# Side-chain swaps in a minibinder against ribosomal protein bL25

The target was large ribosomal subunit protein bL25 from Pseudomonadota.

Target sequence: MVKITFNAEKREKAGKGAARACRREGRVPAVIYGGKQESVMISLHPVELEKALDTVGFYDADIEVVLDGKKHNVKCQDVQFHPVSDKPIHVDFLRK

Starting binder: MSEEKKEEIKKEYKEEFREVAKEALERLARVAKHVPSLEDLLDIAEDEMETLMDAYKEIIKAELGDDEEFYEEIEDEMDDFVEDFEKAVRKAQ

A model of the two together, with the target as the first chain:
Amino acid sequence: MVKITFNAEKREKAGKGAARACRREGRVPAVIYGGKQESVMISLHPVELEKALDTVGFYDADIEVVLDGKKHNVKCQDVQFHPVSDKPIHVDFLRK
Amino acid sequence: MSEEKKEEIKKEYKEEFREVAKEALERLARVAKHVPSLEDLLDIAEDEMETLMDAYKEIIKAELGDDEEFYEEIEDEMDDFVEDFEKAVRKAQ
Repeated sequence: MVKITFNAEKREKAGKGAARACRREGRVPAVIYGGKQESVMISLHPVELEKALDTVGFYDADIEVVLDGKKHNVKCQDVQFHPVSDKPIHVDFLRK
Repeated sequence: MSEEKKEEIKKEYKEEFREVAKEALERLARVAKHVPSLEDLLDIAEDEMETLMDAYKEIIKAELGDDEEFYEEIEDEMDDFVEDFEKAVRKAQ
């Protein structure tokens, strides 16, 4: 089974401009939801994310998101891609 | 590039934005059961829609230059999509 780890940073709760601020810092906005817990807005490093997406089986992989020293076990639920560059611009994670 | 050609390009990207945005919100609606708070669900929807909208603004800026009318139109459409998504989710509850 493929296992992938992301080092993430928590961002402030979403509102107008929150995702844009994340992207201006050179990060990719993402969210973790499910598991009967509150959703967590995070940011990912684009190089790590692009490398992970090149991994065979990424969409079936067990993913570990490390956030403030805490590990979240998730699956990739959805990835939005830029329509011209094909780079990832937003990621949804579903808690296992 | 002619003004007629520029208007055609803008029309095509707006149509694409609408299709991609609707599909994204439909996917989010299908997983809404995993998001226990309506407030959280709407925050996620806004995050996704703002990200998509900004990508299309960047494309137009790169291809045609700044176009405030286009930006205002796509922002209004994004706001309508999020509003319609909220109404649909509330109705289903």

All structures and binding outcomes here were computed, and none was measured.

## 1. Positions 44 and 59

The starting binder was the first template, the best design so far. The swaps were I to N at position 44 and I to M at position 59. I44 had packed against target V31, and I59 against target H82, P83 and V84.

The substitutions were predicted to reduce affinity sharply. N44 hydrogen-bonded to target S39 instead, while M59 kept the old partners. Giving up hydrophobic packing at 44 may have been costly.

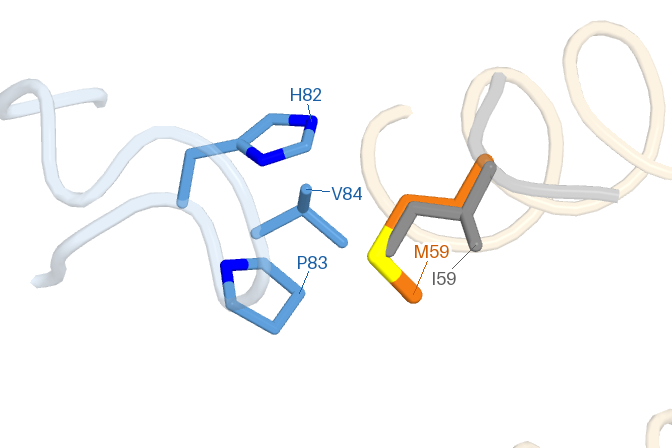
I to M at position 59 beside target H82, P83 and V84, with the old side chain gray, the new one orange and target residues blue. The close-ups each come from a single predicted structure, whose polar contacts are dashed; the discussion ignores those that don't recur across predictions.

## 2. Positions 34 and 44

The swaps were H to G at position 34 and I to Y at position 44. H34 had touched target L94 and made a backbone hydrogen bond with target G34; I44 had rested on target V31.

The design was expected to fall far short of the template in binding. No reliable bound arrangement emerged. Glycine can destabilize a helix and tyrosine needs room, but either explanation was conjecture.

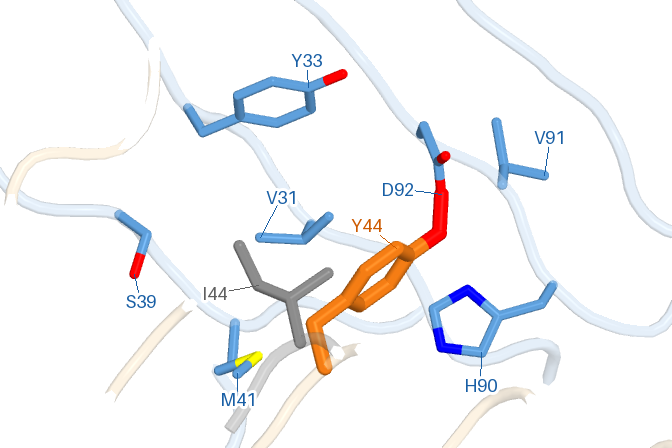
I to Y at position 44 near target V31, Y33 and M41.

## 3. Positions 35 and 40

The swaps were V to A at position 35 and D to L at position 40. In the loop, V35 had contacted target Y33. D40 had salt-bridged to target K13 and hydrogen-bonded to the target's S39 backbone.

The predicted effect on binding was strongly unfavorable. A35 made no consistent contact, and L40 merely leaned on S39. Alanine was probably too short, and leucine's side chain could not form polar bonds.

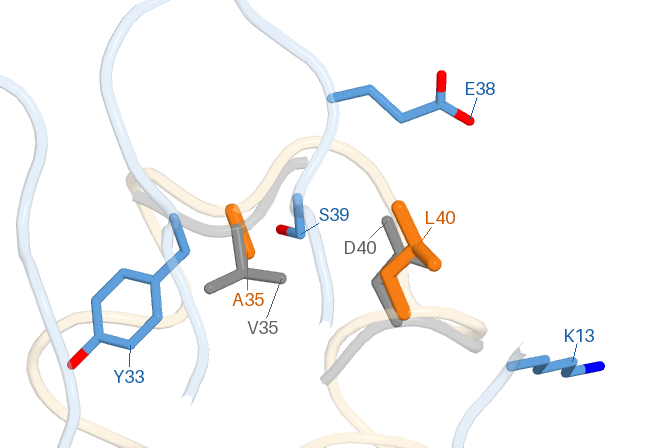
V to A at position 35 and D to L at position 40, with target K13, Y33 and S39.

## 4. Positions 24 and 55

The swaps were A to I at position 24 and A to L at position 55. A24 had grazed target Q80, and A55 target H82, P83 and I89.

The modeled complex suggested much looser binding. Both larger residues packed against those neighbors, but binder T51 and D54 lost packing on target R23. The added bulk may have shifted the binder.

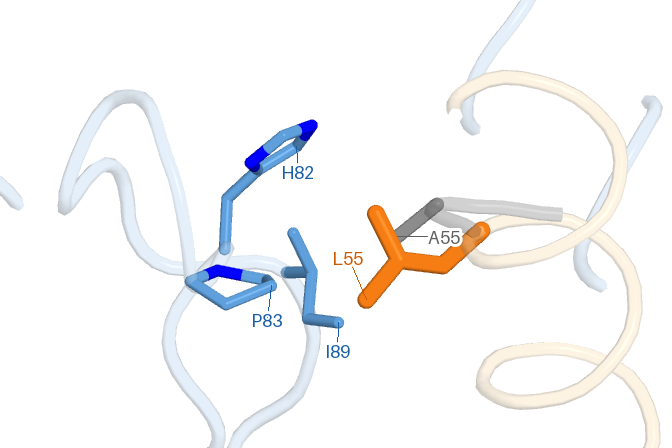
A to L at position 55 beside target H82, P83 and I89.

## 5. Positions 43 and 51

The swaps were D to Q at position 43 and T to D at position 51. D43 had touched target A14. T51 had hydrogen-bonded to target R23 and packed against target R23, I89 and H90.

The predicted grip was looser than before. Q43 touched target M41. D51 salt-bridged to R23 and hydrogen-bonded to H90 but left I89, while binder D47 lost its H90 bond. A charge may have suited this partly hydrophobic site poorly.

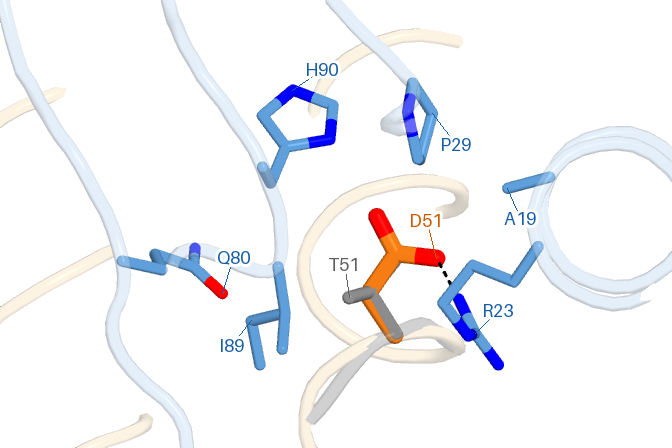
T to D at position 51 among target R23, I89 and H90.

## 6. Positions 47 and 50

The swaps were D to Y at position 47 and E to W at position 50. D47 had salt-bridged to target R11 and hydrogen-bonded to target H90. E50 had paired with target R20 and bonded to the target backbone at G17 and A19.

With these in place, predicted engagement was far worse than the template's. Y47 spread over target A18, A19, P29, M41 and H90, and W50 touched target K16. The broad packing apparently could not replace D47's polar bonds.

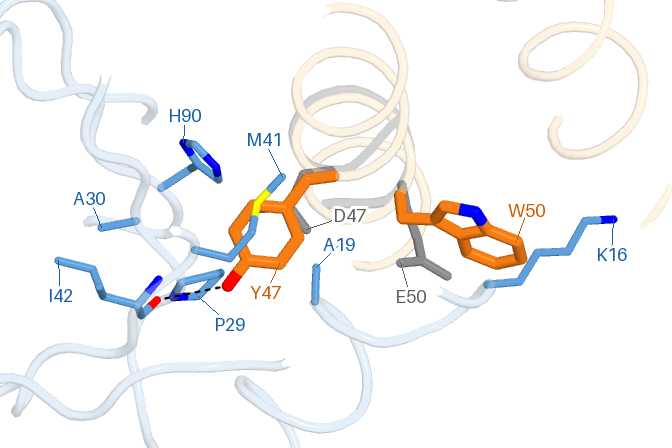
D to Y at position 47 and E to W at position 50, with target K16, A19, M41 and H90.

## 7. Positions 46 and 47

The swaps were E to K at position 46 and D to N at position 47. E46 had only brushed target G15 and K16, whereas D47 had held target R11 and H90.

The substitutions lowered predicted affinity. K46 found no lasting partner. N47 hydrogen-bonded to R11 and touched target A19, without the salt bridge or the H90 bond. Both swaps removed negative charge near basic target residues, a plausible cause.

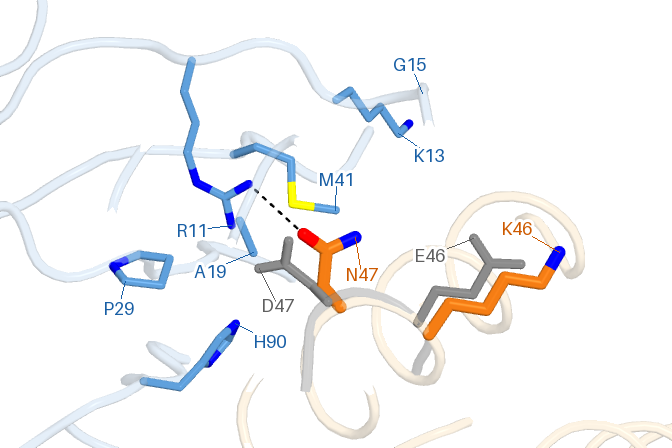
E to K at position 46 and D to N at position 47, with target R11, G15 and H90.

## 8. Positions 56 and 59

The swaps were Y to M at position 56 and I to F at position 59. Y56 had lain against target P83, and I59 against target H82, P83 and V84.

The design was expected to bind far less well than the template. M56 still reached P83, while F59 touched only H82 and V84. This loop may prefer a ring at 56 and something compact at 59.

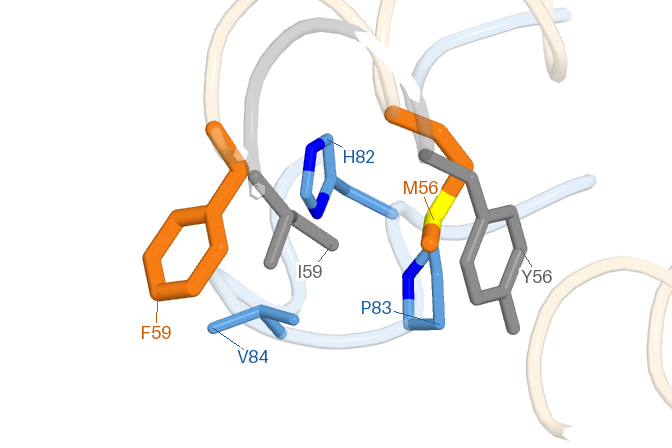
Y to M at position 56 and I to F at position 59, with target H82, P83 and V84.

## 9. Positions 51 and 56

The swaps were T to V at position 51 and Y to I at position 56. T51 had contacted target R23, I89 and H90, and Y56 target P83.

The computed effect on binding was unfavorable. V51 preserved the packing but lacked threonine's hydroxyl to bond with R23, and I56 scarcely reached P83. Aromatic rings stack well on proline, so losing tyrosine may have mattered.

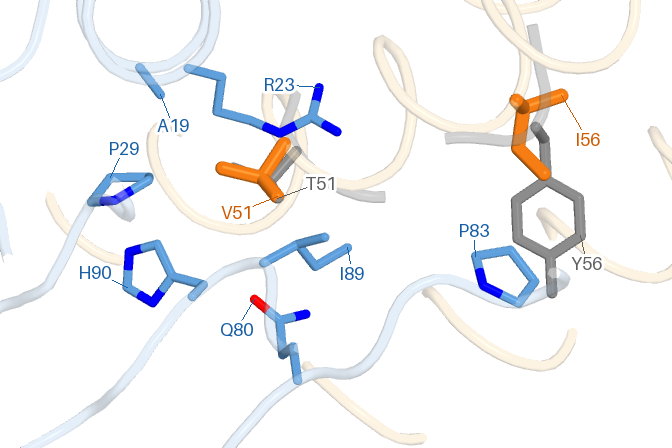
T to V at position 51 and Y to I at position 56, with target R23, P83, I89 and H90.

## 10. Positions 31 and 48

The swaps were V to I at position 31 and E to Y at position 48. Binder V31 had packed against target Y33 and Q77. E48 had touched target Q80 and H90, close to the like-charged target D92.

The model suggested looser binding. I31 kept only Y33, while Y48 retained the old packing and hydrogen-bonded to D92. That apparent improvement at 48 left the outcome largely unexplained.

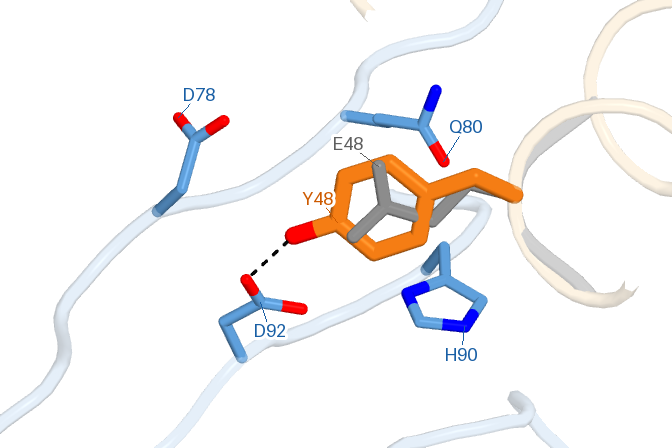
E to Y at position 48 beside target Q80, H90 and D92.

## 11. Positions 50 and 57

The swaps were E to Y at position 50 and K to E at position 57. E50 had bonded to the target's G17 and A19 backbone and to its R20. K57 had sat near that same positive arginine.

The predicted grip was tighter, and this design became the template. Y50 packed against target K16, E57 salt-bridged to R20, and binder D54 gained a bridge to target R24. Turning repulsion into attraction plausibly helped, though neither swap was tried alone. Binder T51 lost its bond to target R23, so that bond appeared dispensable.

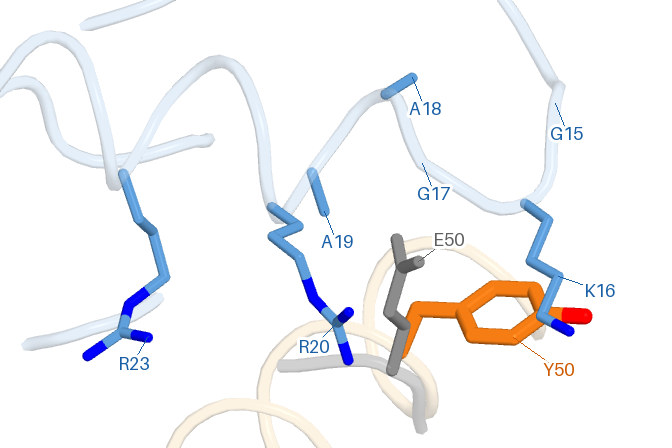
E to Y at position 50 near target K16, G17, A19 and R20.

## 12. Positions 56 and 75

The swaps were Y to V at position 56 and E to T at position 75. Y56 had covered target P83; E75, on the third helix, had salt-bridged to target K16.

Predicted engagement was much worse than the template's. Neither new residue held a stable contact, and binder H34 lost its backbone bond to target G34. Both replacements were probably too short, and threonine also lacked the charge.

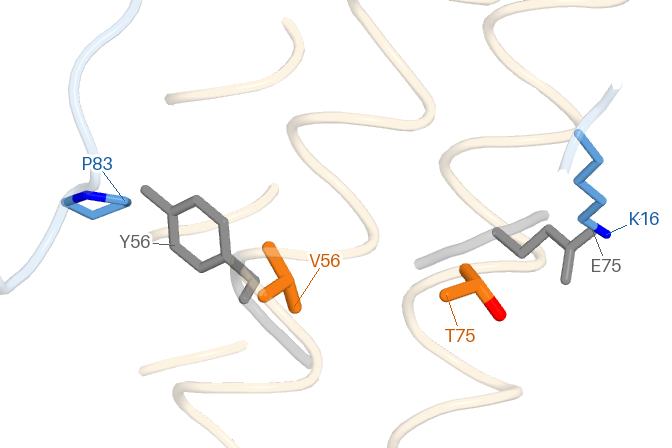
Y to V at position 56 and E to T at position 75, with target P83 and K16.

## 13. Positions 35 and 48

The swaps were V to I at position 35 and E to L at position 48. V35 had touched target Y33. In this template, E48 had hydrogen-bonded to target Q80 and packed against target H90.

The substitutions were predicted to reduce affinity greatly. The complex could not be modeled with confidence, so no contacts explained the drop. Leucine may have been a poor match for these polar neighbors.

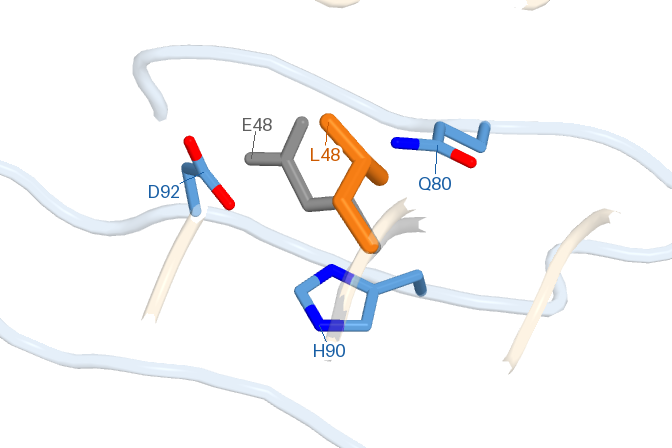
E to L at position 48, overlaid on the template's pose, with target Q80, H90 and D92.

## 14. Positions 40 and 59

The swaps were D to E at position 40 and I to V at position 59. D40 had bonded to target K13 and S39, and I59 had packed against target H82, P83 and V84.

The design was expected to surpass the template in binding, and replaced it. E40 kept the S39 backbone bond but lost K13 and approached the negative target E38; V59 touched only V84. These sparser contacts did not account for the gain.

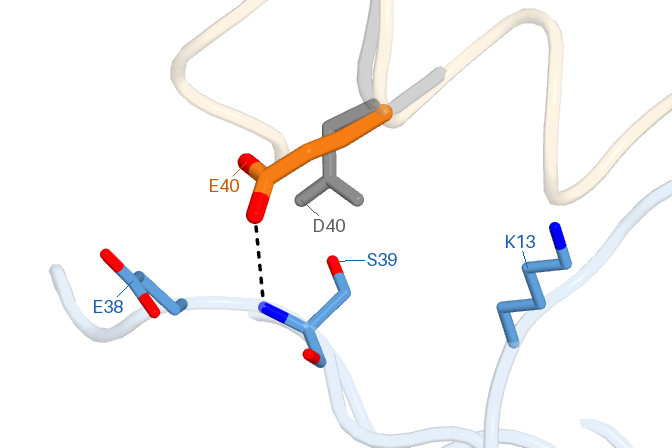
D to E at position 40 near target K13, E38 and S39.

## 15. Positions 52 and 63

The swaps were L to A at position 52 and E to K at position 63. L52 had packed against target Q80, while E63 had just skimmed target V84.

The predicted effect on binding was very unfavorable. A52 hardly reached Q80, K63 had no regular partner, and binder H34 lost its bond to target G34. Removing leucine may have left a gap that let the binder shift.

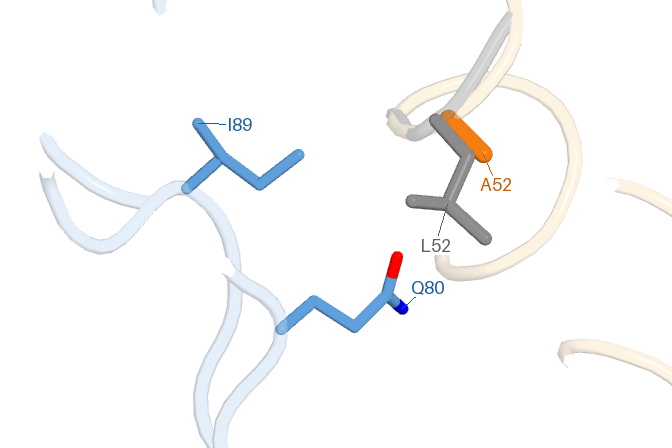
L to A at position 52 beside target Q80 and I89.

## 16. Positions 47 and 55

The swaps were D to S at position 47 and A to I at position 55. D47 had engaged target R11, M41 and H90. A55 had lightly touched target R23, H82, P83 and I89.

The modeled complex suggested looser binding. S47 kept the same partners, but a hydrogen bond replaced the R11 salt bridge. I55 packed against all of alanine's neighbors. Lost charge, crowding or both could have been responsible.

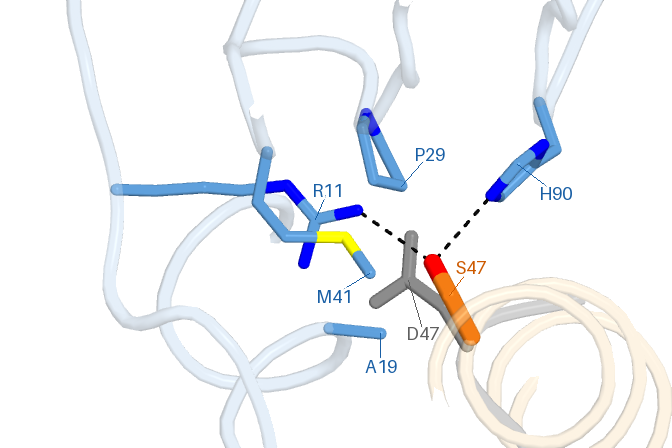
D to S at position 47 near target R11, M41 and H90.

## What this target wanted from a binder

Design 14 was the best overall, carrying E40, Y50, E57 and V59. It was predicted to bind far better than the starting binder, with a confidently modeled interface.

Final binder: MSEEKKEEIKKEYKEEFREVAKEALERLARVAKHVPSLEELLDIAEDEMYTLMDAYEEVIKAELGDDEEFYEEIEDEMDDFVEDFEKAVRKAQ

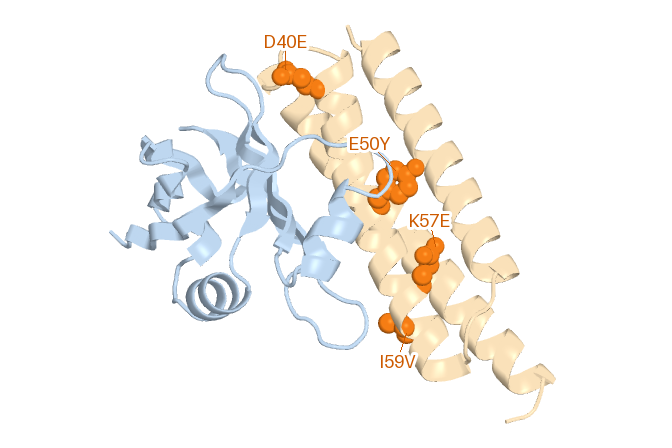
The whole final complex, target pale blue and binder pale orange, with side chains that differ from the start as orange spheres.

Because swaps came in pairs, every single-position preference was an inference. The predictions favored acidic binder residues facing the target's arginines: D47 at R11, and D54, E57 and E58 at R20, R23 and R24. The best design also kept binder R27 paired with target D78, and backbone bonds from binder H34 and E40 to target G34 and S39.

For packing, they favored moderate aliphatic side chains: binder V31, V35 and I44 around target Y33, L52 on target Q80, and V59 on target V84. They also favored threonine at 51 against target I89 and H90, and tyrosines at 50 and 56 against target K16 and P83.

The predictions argued against removing the charge at 47, enlarging A55 or the residue at 59, shrinking V35 or L52, and replacing I44, E48 or Y56. Extra contacts alone were a poor guide to predicted binding.